# A nanobody against a lambda repressor-like domain

A surface of alanine, glycine and leucine offers few charges to pair with, so a binder must rely largely on nonpolar fit and exposed backbone. That was the problem at this helical site on a predicted transcriptional regulator from *Roseospirillum parvum*, with a lambda repressor-like DNA-binding domain.

Target: MNLRAIKHRAIDIRGLLHKRGLTLTGVALAAGLPEAACRVALRQPYYHAEQAIARALDTTAQRLFPERYEPDGTPLHPPKDGSAAAVRPASQKRDCA

Starting nanobody: QVQLQESGGGLVQAGGSLRLSCAASGNTSNIIFSGWYRQAPGKEREFVASILKDSVFFYADSVKGRFTISRDNAKNTVYLQMNSLKPEDTAVYYCAVISRGVQNPYGLSPYWGQGTQVTVSS

All structures and outcomes here were computed, and none was confirmed by experiment. Numbering runs sequentially along each chain, without an antibody scheme.

At the start, the binder's Phe33, Phe47, Leu52 and Phe58 surrounded the target's Ala30, while Ser50 hydrogen-bonded to its backbone. Each candidate was built from the incumbent, the best design up to that point, and compared with it.

## The margins of the helical patch

The first candidate had glutamate in place of Lys53, a CDR2 residue that lay against the target's Leu22. With this edit, the complex was predicted to be less stable, and it was dropped. No reliable placement emerged. Glutamate may have been a poor substitute for lysine's long hydrocarbon stem beside a leucine.

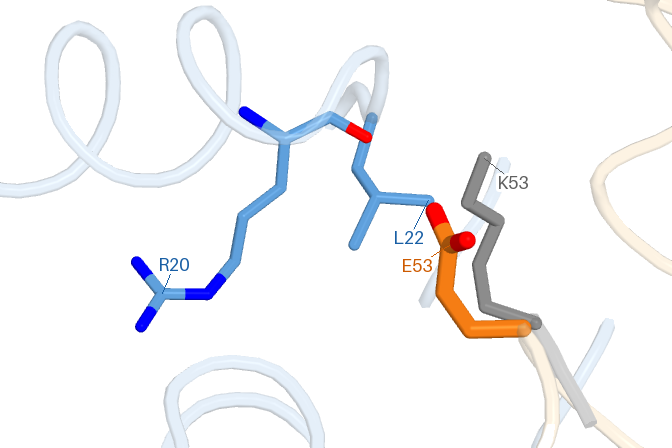
Glutamate in place of Lys53 near the target's Arg20 and Leu22, with the old side chain gray, the new one orange and target residues blue. Throughout, dashed lines are the polar contacts of just the one model drawn; the text counts only contacts that most of the models share.

Next came serine in place of Arg100, which grazed the target's Gly21 from CDR3. Predicted binding worsened, so arginine stayed. The binder's position became uncertain, which the loss of so faint a contact hardly explained.

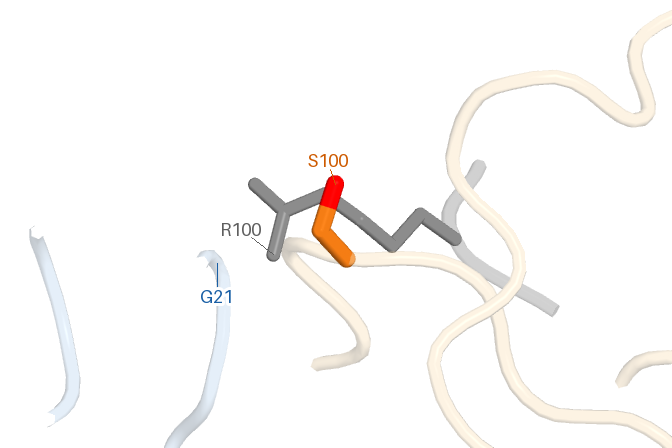
Serine in place of Arg100, with the target's Gly21.

Valine in place of Ser109 altered a CDR3 position with no lasting hold on the target. The predicted call was little change, and the incumbent stood. Although the binder shifted, valine found no steady partner either.

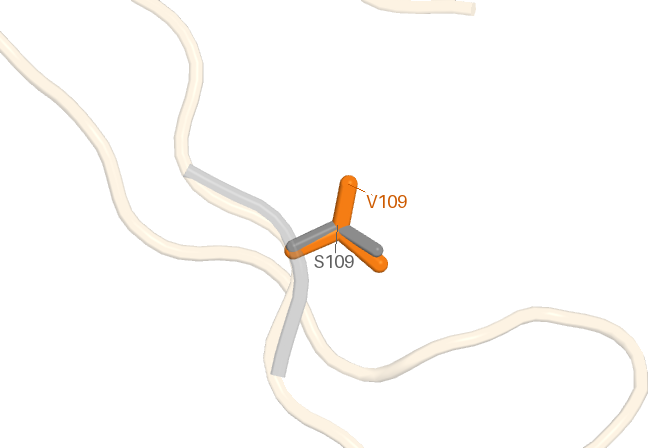
Valine in place of Ser109, with the old binder overlaid on the new pose and no target residue near enough to draw.

## CDR2 beside the target's Leu22

Tyrosine in place of Leu52 enlarged a side chain resting on the target's Leu22 and Ala30. The modelled complex was more stable, and this became the incumbent. Tyrosine kept both contacts, reached Gly26 and Val27, and hydrogen-bonded to the backbone of Thr23. That wider footprint presumably outweighed a shift that separated the binder's Tyr37 and Ile98 from the target's Leu29.

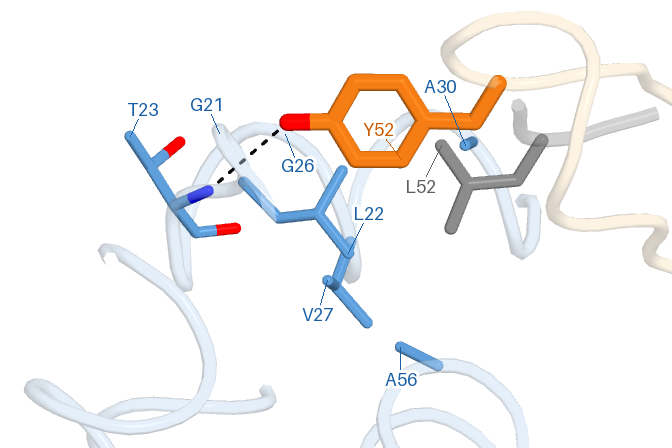
Tyrosine in place of Leu52, among the target's Leu22, Thr23, Gly26, Val27 and Ala30.

The next edit was threonine in place of Asp54, which had no persistent target contact. Computed binding worsened, and aspartate was retained. Threonine made no steady contact either, and the binder's Ile98 regained the target's Leu29 as the pose moved, so the contacts left the decline unexplained.

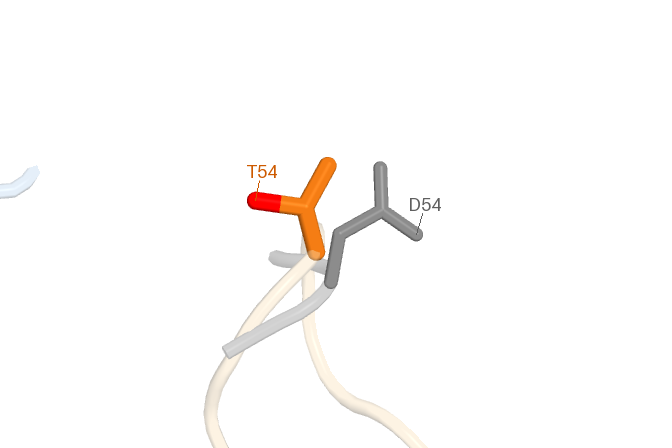
Threonine in place of Asp54, with the old binder overlaid on the new pose and no target residue within drawing range.

## CDR3 and the target's C-terminal tail

Arginine in place of Gly107 added a long, charged side chain where CDR3 had no regular contact. The prediction was enhanced binding, and the edit was carried forward. Arginine only brushed the target's Gln92 and Lys93, but in the shifted pose the binder's Tyr37 met Arg88 and Pro89, and its Pro110 met Ser91. The benefit probably came from this broader engagement of the tail.

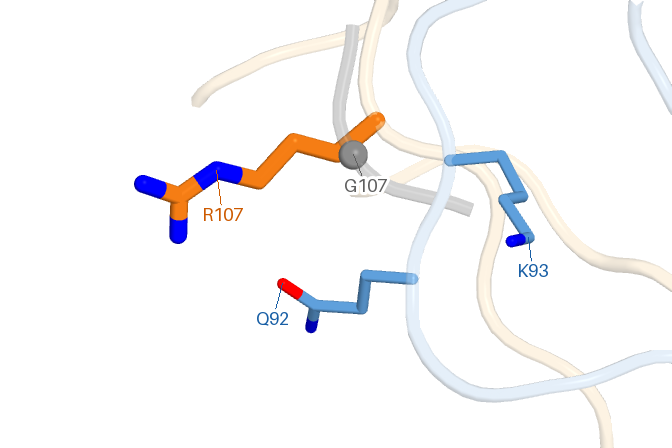
Arginine in place of Gly107 near the target's Gln92 and Lys93, with the old binder overlaid on the new pose.

Lysine in place of Arg100 conserved the charge of a residue that now formed a salt bridge with the target's Asp95. The complex was expected to be less stable, and the incumbent remained. Lysine held no steady contact, and the tail contacts of the binder's Tyr37 and Pro110 disappeared. In this pose, arginine's reach and forked head apparently mattered beyond charge alone.

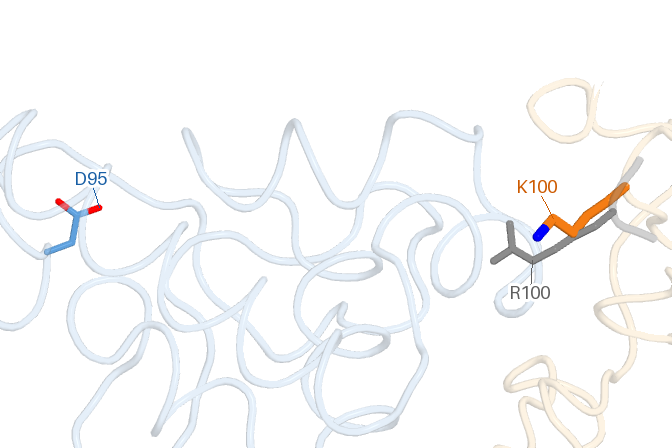
Lysine in place of Arg100, with the target's Asp95.

## CDR2 across the two helices

Threonine in place of Val56 swapped a methyl for a hydroxyl where the binder pressed against the target's Arg55 and Ala56. Predicted binding worsened sharply, and valine stayed. No dependable arrangement was found. Since the shapes are nearly identical, the likely cost was a polar group in a nonpolar contact.

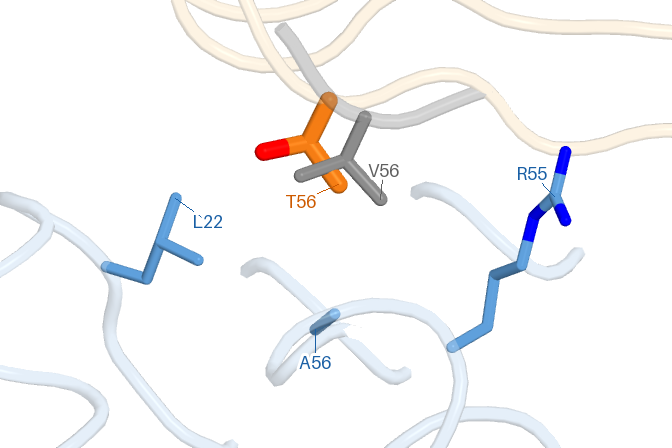
Threonine in place of Val56, with the target's Leu22, Arg55 and Ala56.

Tryptophan in place of Tyr52 changed the ring that covered the target's Leu22, Gly26, Val27 and Ala30 and bonded to the Thr23 backbone. The computed verdict was greatly reduced binding, so tyrosine was kept. The binder had no convincing placement. A space that accepted leucine and tyrosine may have been too tight for a double ring.

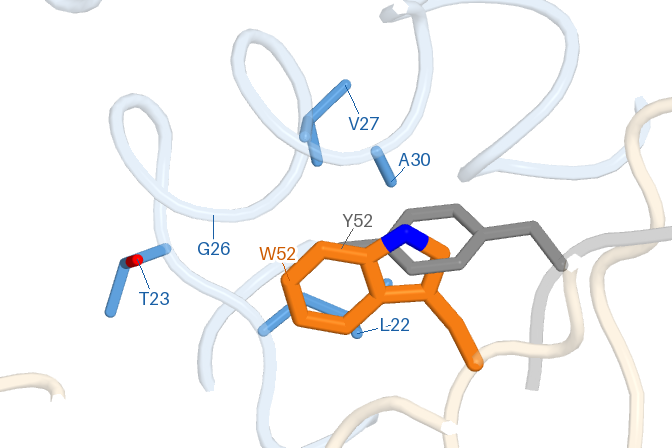
Tryptophan in place of Tyr52, with the target's Leu22, Thr23, Gly26, Val27 and Ala30.

## The helices and tail together

One candidate combined threonine in place of Val56, threonine in place of Phe57 and glycine in place of Tyr106. Val56 had touched the target's Arg55 and Ala56, while the backbones of Phe57 and Tyr106 had bonded to Arg55 and Asp95, respectively. The predicted complex was far less stable and was set aside. Its geometry was unresolved. Thr56 had been damaging alone and could have sufficed, leaving the other edits unjudged.

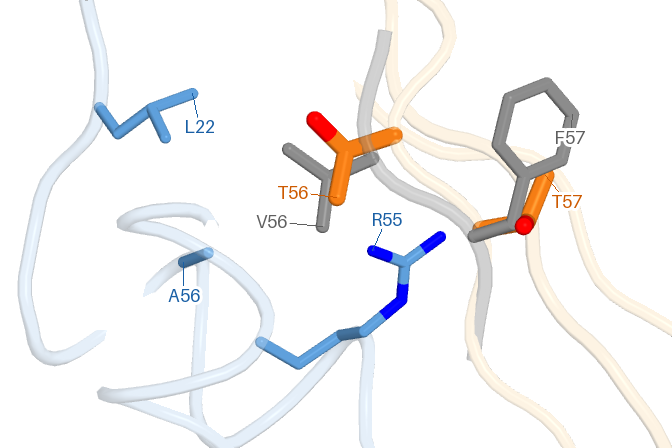
Threonines in place of Val56 and Phe57, overlaid on the earlier pose beside the target's Leu22, Arg55 and Ala56.

Another combined valine in place of Phe33, alanine in place of Phe58 and asparagine in place of Tyr106. Phe33 had covered the target's Leu29 and Ala30; Phe58 had spanned Ala30, Ala31, Ala52 and Arg55; Tyr106 had its backbone bond to Asp95. Modelled binding worsened greatly, and none was kept. Val33 preserved its contacts, but Ala58 merely skimmed Ala30 and Asn106 lost hold. The binder shifted, trading contacts elsewhere, and its Phe47 left the target's Ala31 and Gly32. Losing the ring at 58 was a plausible cause, though not an isolated one.

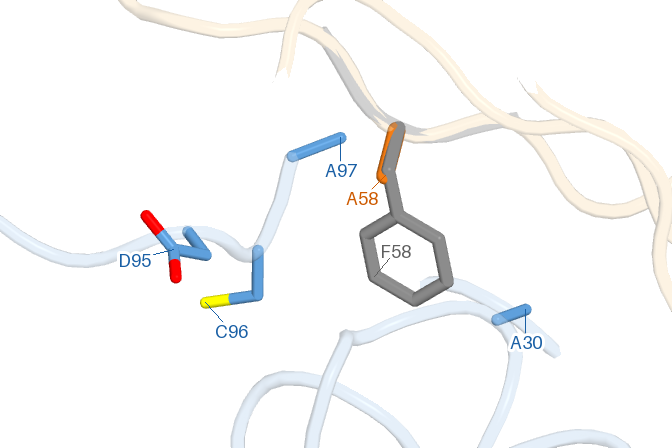
Alanine in place of Phe58, with the old binder overlaid on the new pose and the target's Ala30, Asp95, Cys96 and Ala97.

Aspartate in place of Leu108 changed a CDR3 residue that lay against the target's Lys93 and Asp95 and shared a backbone hydrogen bond with Lys93. The predicted call was much weaker binding, and leucine remained. No trustworthy pose resulted. Aspartate removed nonpolar surface and may also have repelled Asp95.

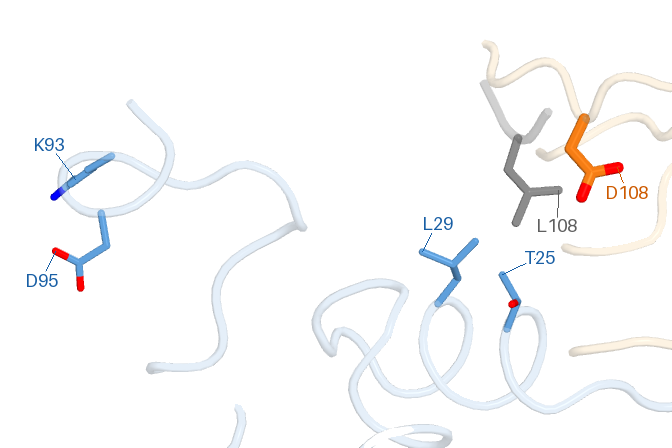
Aspartate in place of Leu108, with the target's Thr25, Leu29, Lys93 and Asp95.

Then came leucine in place of Tyr52, valine in place of Ile98 and lysine in place of Arg100. Tyr52 had held its patch from the target's Leu22 to Ala30, Ile98 had rested on Pro89, and Arg100 had paired with Asp95. With all three edits, the complex was predicted to be more stable, and this became the incumbent.

Each new side chain did less: Leu52 touched Leu22 and Ala30, Val98 grazed Pro89 and Ala90, and Lys100 grazed Gly21. But the pose moved, bringing the binder's Tyr106 onto the target's Thr23 and its Leu108 onto Thr25, while Tyr37 left Arg88. Tyrosine had earlier beaten leucine at 52, and lysine alone had hurt at 100, so the gain seemed to depend on context. No single edit could take the credit.

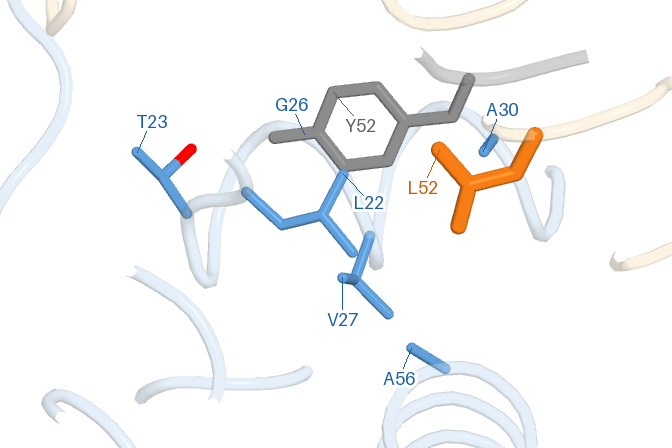
Leucine in place of Tyr52, with the target's Leu22, Thr23, Gly26, Val27, Ala30 and Ala56.

## Around the target's Arg55, Thr23 and Thr25

Threonine in place of Val56 was tried on this incumbent, where valine leaned on the target's Arg55. Computed binding worsened sharply, and valine stayed. Threonine still reached Arg55, but the binder shifted, its Ser50 settling against Ala30 and its Lys53 leaving Leu22. The hydroxyl again seemed the likely liability.

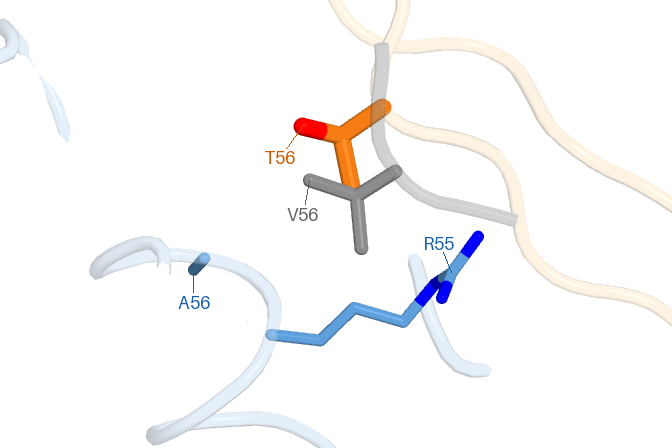
Threonine in place of Val56, with the target's Arg55 and Ala56.

Methionine in place of Leu108 altered the side chain now seated on the target's Thr25. The prediction was greatly reduced binding, so the edit was discarded. Methionine only skimmed Thr23 and Thr25, and the binder's Tyr106 lost Thr23, although Phe47 gained Ala30. Taken with aspartate, this suggested that leucine's branched shape mattered along with its nonpolarity.

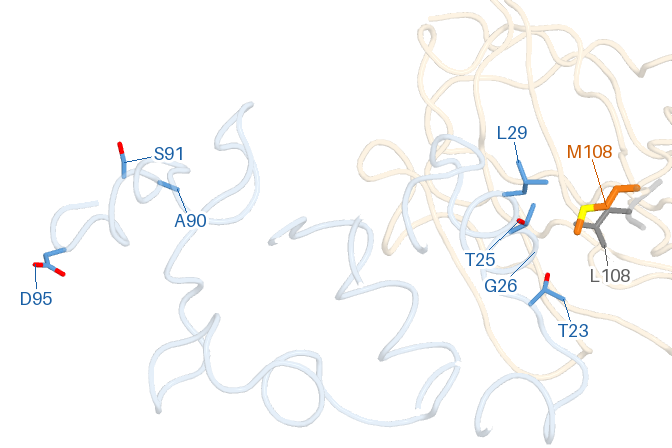
Methionine in place of Leu108, near the target's Thr23, Thr25, Gly26 and Leu29.

Glycine in place of Tyr106 removed the ring lying on the target's Thr23. The modelled complex was about as stable as before, and the incumbent stood. Glycine made no lasting contact, so the ring apparently contributed little in this pose.

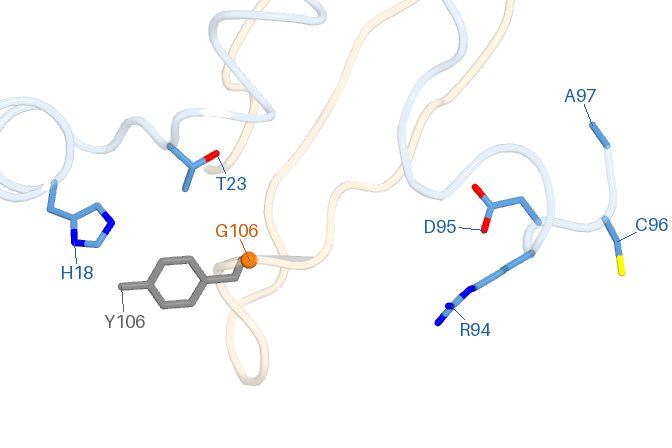
Glycine in place of Tyr106, with the target's His18, Thr23 and Arg94 through Ala97.

Isoleucine in place of Phe58 changed the residue spanning the target's Ala30, Ala31, Ala52 and Arg55. Predicted binding worsened greatly, and phenylalanine was retained. The binder could not be placed with assurance. As with alanine, a smaller aliphatic group probably could not bridge both helices as the flat ring did.

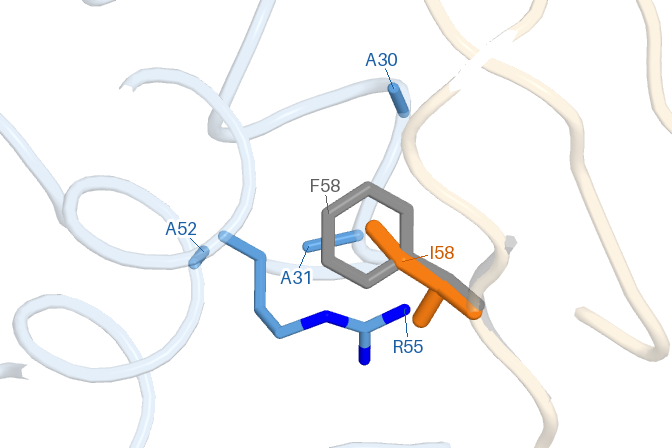
Isoleucine in place of Phe58, overlaid on the earlier pose with the target's Ala30, Ala31, Ala52 and Arg55.

## The interface as a whole

The best design carried valine in place of Ile98, lysine in place of Arg100 and arginine in place of Gly107, with position 52 back to leucine. Its interface was confidently modelled, and its predicted binding was far better than at the start.

Final nanobody: QVQLQESGGGLVQAGGSLRLSCAASGNTSNIIFSGWYRQAPGKEREFVASILKDSVFFYADSVKGRFTISRDNAKNTVYLQMNSLKPEDTAVYYCAVVSKGVQNPYRLSPYWGQGTQVTVSS

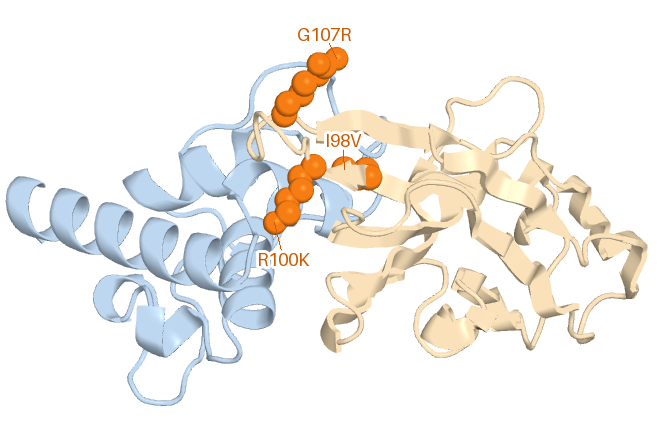
The final complex, with the target pale blue, the binder pale orange and side chains differing from the start as orange spheres.

The predictions favored a nonpolar cover over the target's Leu22, Leu29 through Gly32, Ala52 and Arg55. The binder supplied it with Phe33, Phe47, Leu52, Val56 and Phe58, reinforced by hydrogen bonds from Ser50 to the Ala30 backbone and from the Phe57 backbone to Arg55. Its Tyr37, Glu44, Pro110 and Trp112 met the target's tail at Ala86, Pro89 and Ala90.

The clearest predicted preferences in the binder were an aromatic ring at 58, nonpolar valine at 56 and branched leucine at 108. Position 52 took leucine or tyrosine, and 100 took arginine or lysine, depending on context. Arginine was favored over glycine at 107, while the side chains at 106 and 109 mattered little where tested alone. The predictions argued against tryptophan at 52, glutamate at 53, threonine at 54 or 56, serine at 100, isoleucine at 58, and aspartate or methionine at 108.